The target is a UPF0547 domain-containing protein from an Actinomycetota bacterium, possibly a single domain of it. The site is a largely helical surface where a hydrophobic patch lies among acidic side chains, and the binder is a nanobody, numbered sequentially along its chain. Every structure and every judgment of binding here comes from computation rather than experiment.

Target sequence: MSSELERAEAELVAGKNGKALRLAWNVVLDALRRKDVEVLRRAADLSTQIAEASSGKDREGAEQLARYAIASIDDIENGTTQPSFWQKVLGKSAIPTKKCPDCAETIKREAQVCRFCGYRYTPSE

Starting nanobody: QVQLVESGGALVQPGGSLRLSCAASGFTVRYPGGRWYRQAPGKEREWVAGMLRYGGKISYEDSVKGRFTISRDDARNTVYLQMNSLKPEDTAVYYCNVFVDGGYWGQGTQVTVSS

Structure prediction before any mutation:
């Protein structure tokens, strides 16, 4: 774990931004499984540095990874269930879902508007 | 505005020492990471050394390891490259690069190692 983070850091130091990003992605996914907030913080910082050193797709990807790592830390520390976050990262079939009451299409559990028929959920009390 | 100024390049004899400086300003990111590169005549720019922000991970290209040391002065927002035991093959224009907004480059400083 820490050795792969160290590898990602070394690749960024050596100018290999894309490789650093790919390694950082693996570090974040593994740290999420273990709810390792300290490693997530370090990976978020590394991802921010990859973004600042990069342009184009590498910058966009690094910004996305940093936001994801930061949001994941926040969820772990505030008691939000982690499966929904890493389920989204691992695949769409792991995302919590519900049925729209109007059209019965499958939509995300947290959706406030059905993307298929436009049904808008009322605010909860 | 981001501004980088490299300095410290000179003509030195083999075995000599130089310290290069990269003074950076015009950005809000504190203690950004950076790299040193060099480019000899007729060759492509090659990576020499680098450092992550806050003085984190430091690494060197194999041919300079043990002879070159990257460091920083956070109060002056300056990155240094101490070069010892200089060899003719170290002759190049040296560039620093800082990790701000996709990376910024200085204009380079000439190092010449010759008898």
């Amino acid at each position: 774990m820490s050795s792969e983070l160290e590898r990602a850091e070394a690749e960024l130091v050596a100018g290999k931004n894309g490789k650093a990003l790919r390694l950082a992605w693996n570090v974040v996914l593994d740290a999420l499984r273990r709810k390792d907030v300290e490693v997530l913080r370090r990976a978020a910082d590394l991802s921010t540095q990859i973004a600042e050193a990069s342009s184009g797709k590498d910058r966009e990807g690094a910004e996305q990874l940093a936001r994801y790592a930061i949001a994941s830390i926040d969820d772990i520390e505030n008691g939000t269930t982690q499966p929904s976050f890493w389920q989204k990262v691992l695949g769409k079939s792991a995302i919590p879902t519900k049925k729209c009451p109007d059209c019965a299409e499958t939509i995300k559990r947290e959706a406030q508007v059905c993307r298929f028929c436009g049904y808008r959920y009322t605010p909860s009390e | 505005q981001v501004q980088l100024v490299e300095s410290g390049g000179a003509l030195v004899q083999p075995g000599g020492s130089l310290r290069l400086s990269c003074a950076a300003s015009g950005f809000t990111v504190r203690y950004p990471g950076g790299r040193w590169y060099r480019q000899a005549p007729g060759k492509e720019r090659e990576w020499v050394a680098g450092m992550l922000r806050y003085g984190g991970k430091i690494s060197y290209e194999d041919s300079v390891k043990g002879r070159f040391t990257i460091s920083r002065d956070d109060a002056r927002n300056t990155v240094y490259l101490q070069m010892n035991s200089l060899k003719p093959e170290d002759t190049a224009v040296y560039y620093c690069n800082v990790f701000v907004d996709g990376g910024y480059w200085g204009q380079g400083t000439q190092v010449t190692v010759s008898s």

In the starting model, the nanobody gathers CDR1, CDR2 and its framework residue W47 around target L12, V13 and A14, while CDR3 runs past target E52 and A53. This design is the first running best, and each round mutates whichever design holds that place.

Round 1 makes D101R and G103S in CDR3. Binder D101 hydrogen bonds through its backbone to target E52, despite their like charges, and binder G103 grazes target E52 and A53. With these mutations, the binder likely ranks far below the running best. No reliable pose emerges, so although arginine should complement glutamate, attention to charge is apparently not enough in this loop.

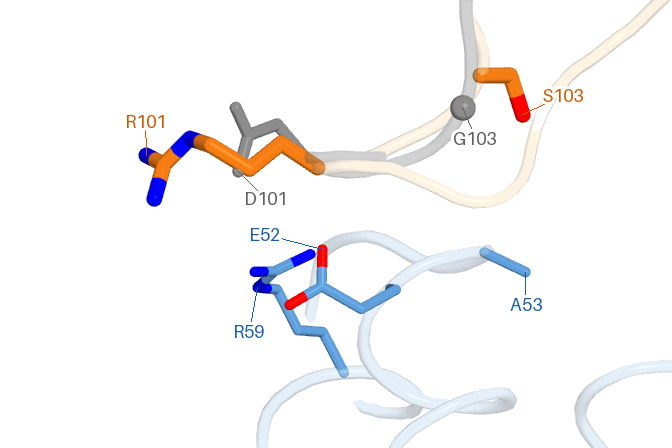
D101R and G103S overlaid on the earlier pose near target E52, A53 and R59, with old side chains gray, new ones orange and target residues blue. In every panel, a dashed line is a polar contact in that particular model; some don't hold up in repeat predictions, and the text doesn't count them.

Round 2 pairs R35K in CDR1 with V100K in CDR3. Binder R35 hydrogen bonds to target N17 and the backbone of L12 and V13, and rests against G15; binder V100 only brushes target E52. The change is predicted to hurt binding badly, and the complex cannot be placed with confidence. Lysine keeps the charge but lacks arginine's broad, forked hydrogen-bonding group, which may matter at position 35.

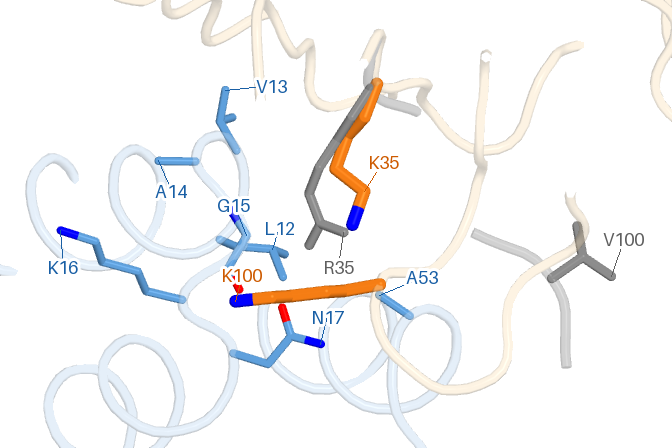
R35K and V100K overlaid on the earlier pose, with target L12 through N17 and A53.

Round 3 combines D101L and G102S. Both original residues use their backbones to hydrogen bond with target E52. The pair yields a much looser predicted binder, with no dependable pose. Backbone bonds can survive substitution in principle, so the new side chains may instead be altering the loop's shape.

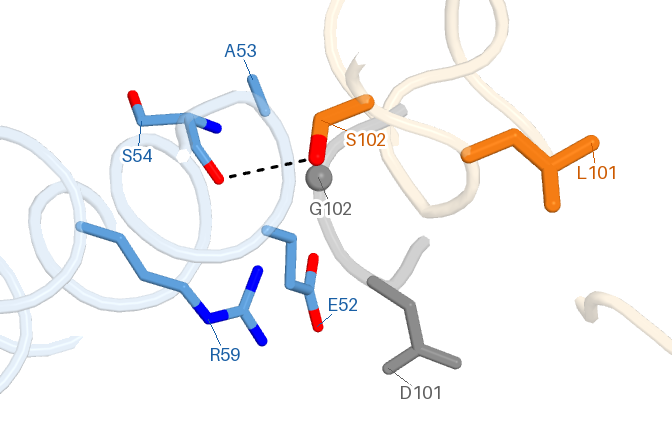
D101L and G102S beside target E52, A53, S54 and R59.

Round 4 introduces F99K and D101N. Binder F99 lies against target L12, E52 and A53, and D101 is the aspartate close to E52. This variant likely ranks well below the running best, and its placement is uncertain. Asparagine is a mild substitution, so the likelier cost is trading an aromatic ring for a charge beside a hydrophobic patch.

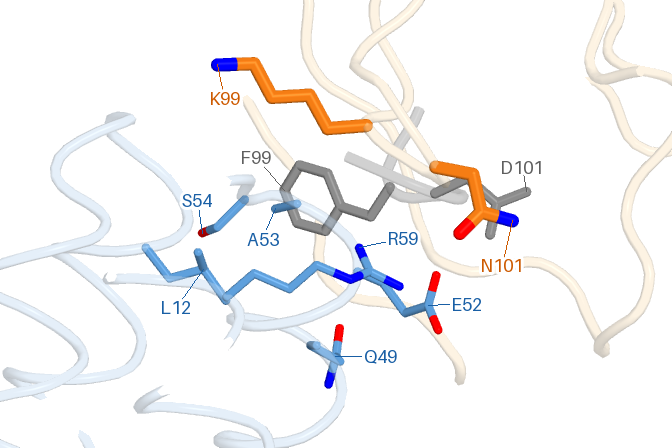
F99K and D101N overlaid on the earlier pose near target L12, E52 and A53.

Round 5 tests G33P in CDR1 and S59Y in CDR2. Binder G33 skims target Q49, and S59 sits against target V13. The change sharply hurts predicted binding and leaves no trustworthy pose. Proline restricts the backbone and tyrosine needs far more room than serine, so either could disturb the fit.

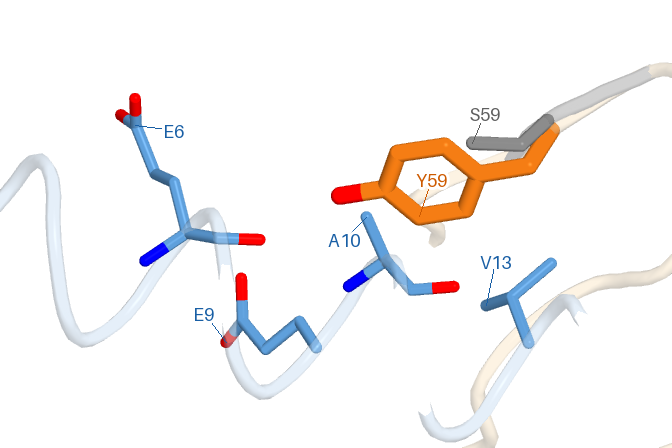
S59Y overlaid on the earlier pose beside target E6, E9, A10 and V13.

Round 6 makes R35G and L52P. Binder R35 supplies the hydrogen bonds around target V13, while binder L52, in CDR2, nestles among target E9, L12, V13 and Q49. Together they yield a far looser binder in the model, which settles on no pose. Glycine removes the bonding side chain and proline shortens the hydrophobic one, probably weakening neighboring parts of the interface at once.

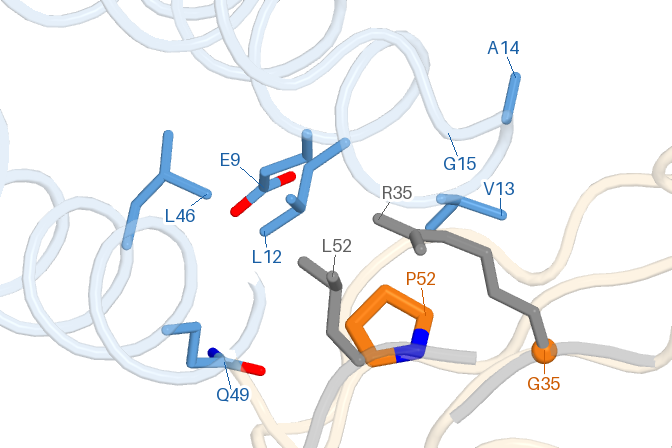
R35G and L52P overlaid on the earlier pose near target L12, V13, G15 and Q49.

Round 7 puts R35Y and L52R at the same positions, both of which contact target L12 and V13. The binder likely falls far below the running best, with no convincing docked arrangement. Tyrosine can hardly reproduce arginine's bonding pattern, and the new arginine, although it might reach target E9, brings charge to a hydrophobic surface.

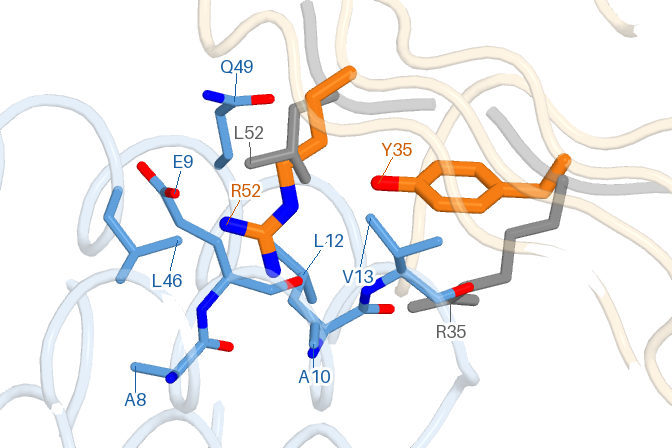
R35Y and L52R overlaid on the earlier pose near target E9, L12, V13 and Q49.

Round 8 combines G50L and L52E in CDR2. Binder G50 makes glancing contact with target V13, next to the patch that L52 covers. The change is expected to hurt binding severely, and the pose is unresolved. Leucine may crowd V13, while glutamate would trade hydrophobic contact for a like charge near target E9.

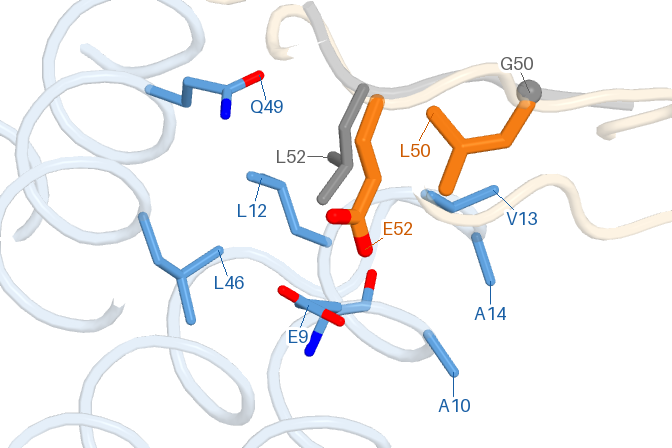
G50L and L52E overlaid on the earlier pose near target E9, L12 and V13.

Round 9 pairs L52P with G102S, replacing the leucine on target L12 and V13 and the glycine bonded to target E52. This yields a much looser predicted binder, again without a reliable pose. Each mutation has appeared only in poorly ranked pairs, so the blame cannot be divided.

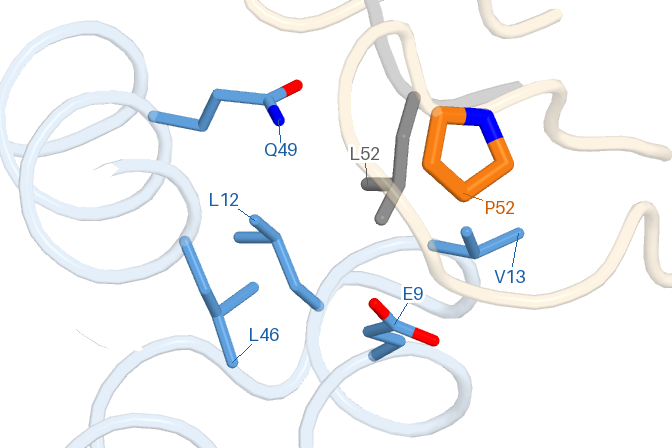
L52P overlaid on the earlier pose beside target E9, L12, V13 and Q49.

Round 10 introduces R35D and R53Y. Binder R35 bonds to the target backbone, and binder R53, in CDR2, forms a salt bridge with target D45 while touching Q49 and bonding to it through the backbone. The variant likely ranks far beneath the running best and cannot be docked with any certainty. Aspartate cannot donate hydrogen bonds to backbone carbonyls, and tyrosine cannot form the salt bridge, so both are plausible costs.

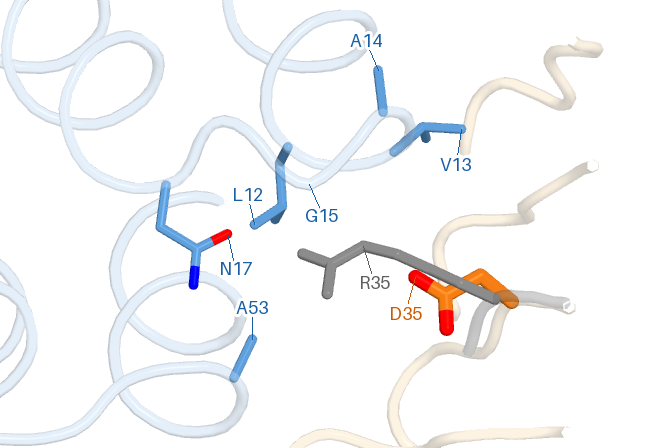
R35D overlaid on the earlier pose near target L12, V13, G15 and N17.

Round 11 makes G50F and M51F, at adjacent binder positions that only lightly touch target V13. The change greatly hurts predicted binding, and no clear pose results. Light contact need not mean spare room: the rings may collide with the target or disturb the nanobody's own packing.

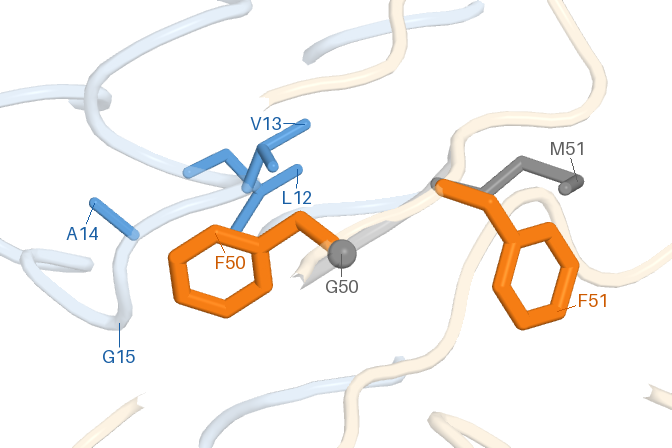
G50F and M51F overlaid on the earlier pose beside target L12 through G15.

Round 12 tests R35S and F99R. The original arginine and phenylalanine both meet target L12, one by a hydrogen bond and the other by packing. The pair yields a far looser modelled binder of uncertain placement. Serine is probably too short to bridge to the target, and arginine, like lysine, may be too polar for position 99.

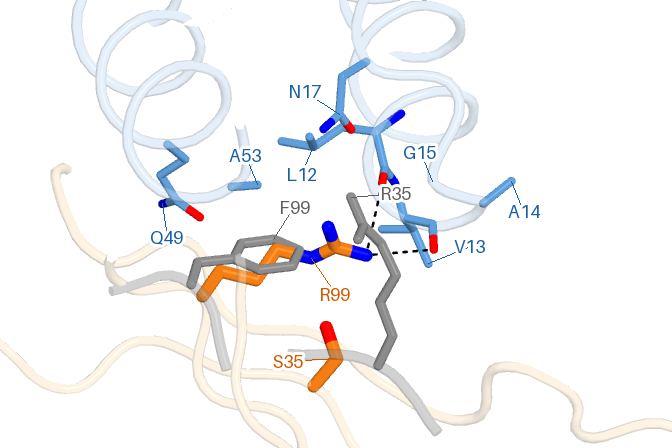
R35S and F99R near target L12, V13, N17 and A53.

Round 13 combines G33L and D101Y, changing the glycine that skims target Q49 and the aspartate beside target E52. The binder likely ranks far below the running best, with no credible pose. Added bulk may be the trouble. Removing the like charge at binder position 101 has not helped in any pairing, though it has never been tested alone.

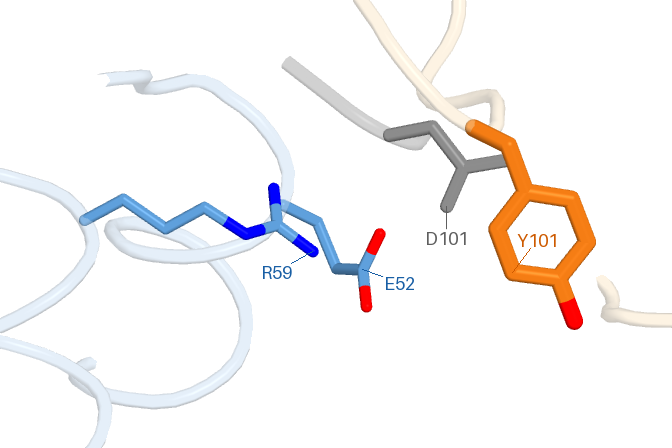
D101Y overlaid on the earlier pose beside target E52 and R59.

Round 14 pairs K57R in CDR2 with V100K. Binder K57 lies along target E9, A10 and V13, and V100 brushes target E52. The change is predicted to help binding, and both mutations enter the running best. R57 contacts E9 and A10, though no longer V13 in this model, and K100 gains a backbone-to-backbone hydrogen bond with E52. Positive side chains plausibly suit these acidic surroundings, but neither earns separate credit. Since V100K is tolerated here, R35K becomes the likelier cause of round 2's result.

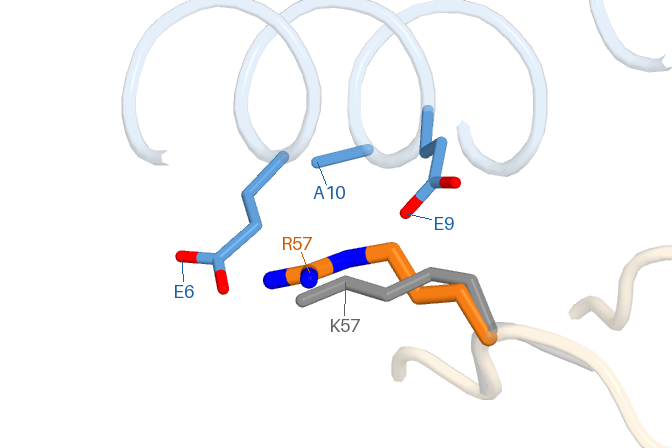
K57R beside target E6, E9 and A10, with the old binder overlaid on the new pose.

Round 15 makes R53N and R57F in this updated binder. R53 holds the salt bridge to target D45, and R57 lies against target E9 and A10. The pair yields a much looser predicted binder without a dependable pose. Stripping positive charge from a loop that faces acidic residues is a reasonable explanation.

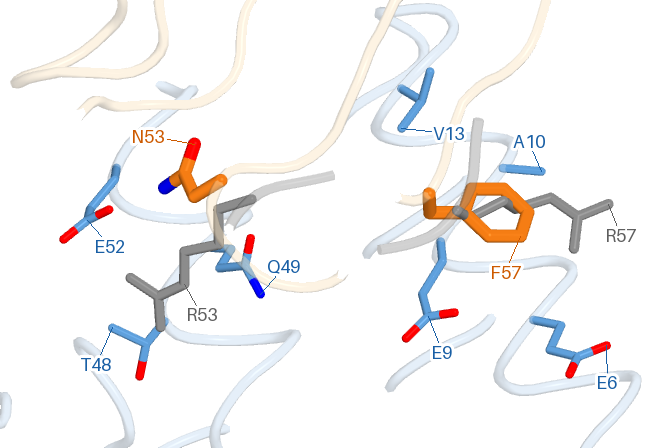
R53N and R57F near target E6, E9, Q49 and E52.

Round 16 introduces V29Y in CDR1 and G102Y. Binder V29 has no consistent target contact, and G102 shares a backbone hydrogen bond with target E52. The variant likely ranks far below the running best. Y29 still makes no lasting contact, while Y102 keeps the bond and reaches target S54 and S55. Binder R35 also packs against target V13, and binder Y54 bonds to the backbone of target C103. These added contacts do not explain the drop.

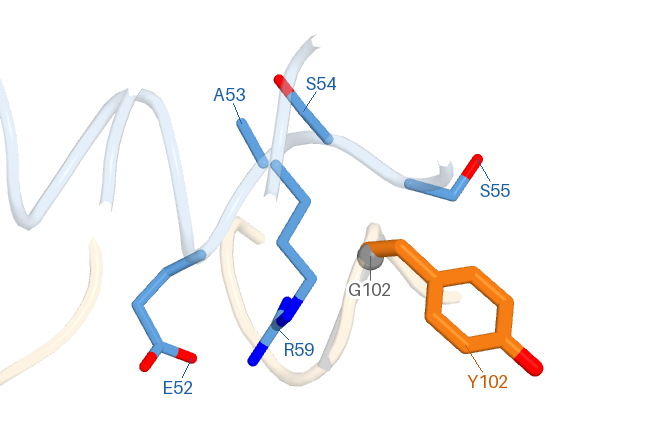
G102Y beside target E52, A53, S54 and S55.

Round 17 tests R35S and F99E, replacing the arginine bonded around target V13 and the ring against target L12, E52 and A53. The change hurts computed binding heavily and leaves the pose undetermined. Beyond the loss of arginine, glutamate probably sits poorly between a hydrophobic patch and the negatively charged E52.

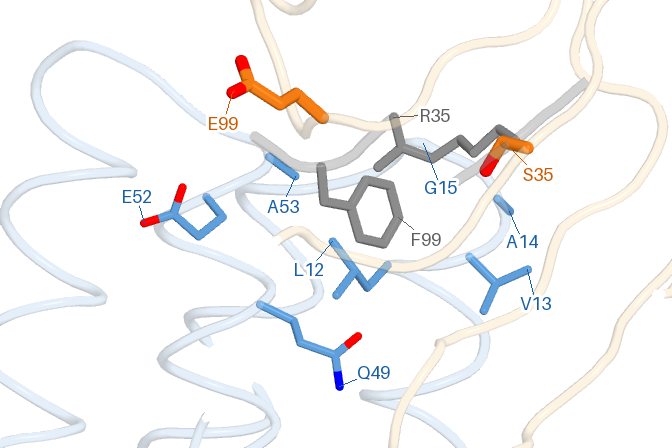
R35S and F99E overlaid on the earlier pose near target L12, V13, E52 and A53.

Round 18 makes P32Y and G34S in CDR1, where neither original residue keeps steady contact with the target. The pair yields a tighter predicted binder, and both mutations join the running best. Y32 settles against target E52, C103 and A104 and hydrogen bonds to the backbone of target D102. Binder Y31 now touches target C103 and C117, while S34 stays out of steady contact. The tyrosines appear to extend the interface onto the cysteine-rich region, though S34 could contribute by shaping the loop.

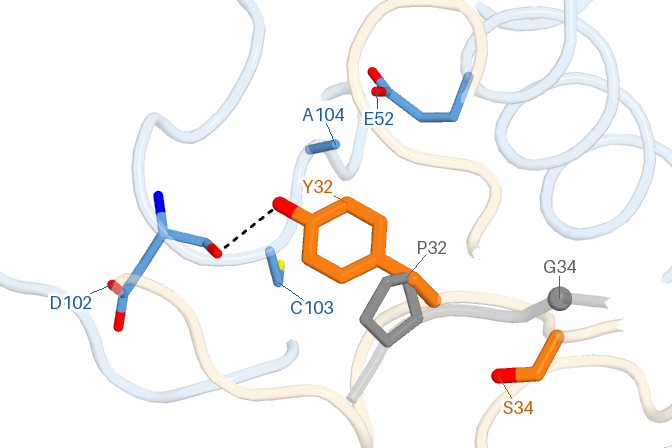
P32Y and G34S near target E52, D102, C103 and A104.

The best design overall carries P32Y, G34S, K57R and V100K. It is predicted to bind far better than the start, and its interface is modelled with confidence.

Final nanobody: QVQLVESGGALVQPGGSLRLSCAASGFTVRYYGSRWYRQAPGKEREWVAGMLRYGGRISYEDSVKGRFTISRDDARNTVYLQMNSLKPEDTAVYYCNVFKDGGYWGQGTQVTVSS

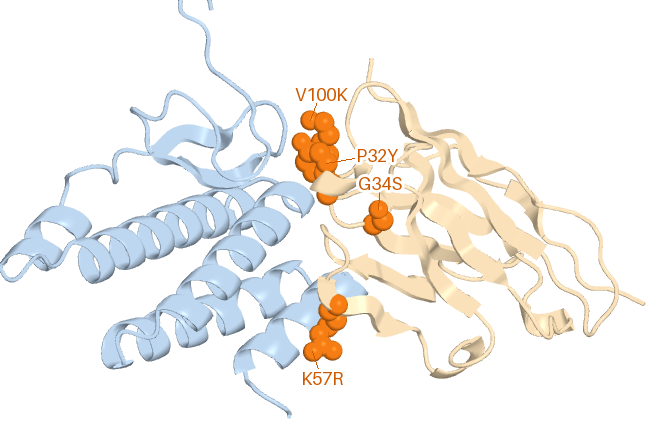
The whole final complex, with the target pale blue, the binder pale orange and side chains that differ from the start as orange spheres.

Because the mutations came in pairs, preferences at single positions remain inferences. The predictions favor arginine at binder position 35, bonding to target N17 and the backbone of L12 and V13, with hydrophobic W47, L52 and F99 covering the patch around those residues. They favor positive charge along the acidic rim: in the final model, binder R53 forms salt bridges with target D45 and E105, and binder R57 forms one with target E9. They also favor a CDR3 whose K100, D101 and G102 offer backbone hydrogen bonds to target E52, and aromatic side chains at binder positions 31 and 32 that reach the surface around target C103.

The predictions argue against replacing binder R35, even with lysine, putting charge at binder positions 52 or 99, putting proline at 52, or stripping the CDR2 arginines. They also favor keeping binder G33, G50, S59 and G102 small, and give no support to replacing D101 merely because it lies near a like charge.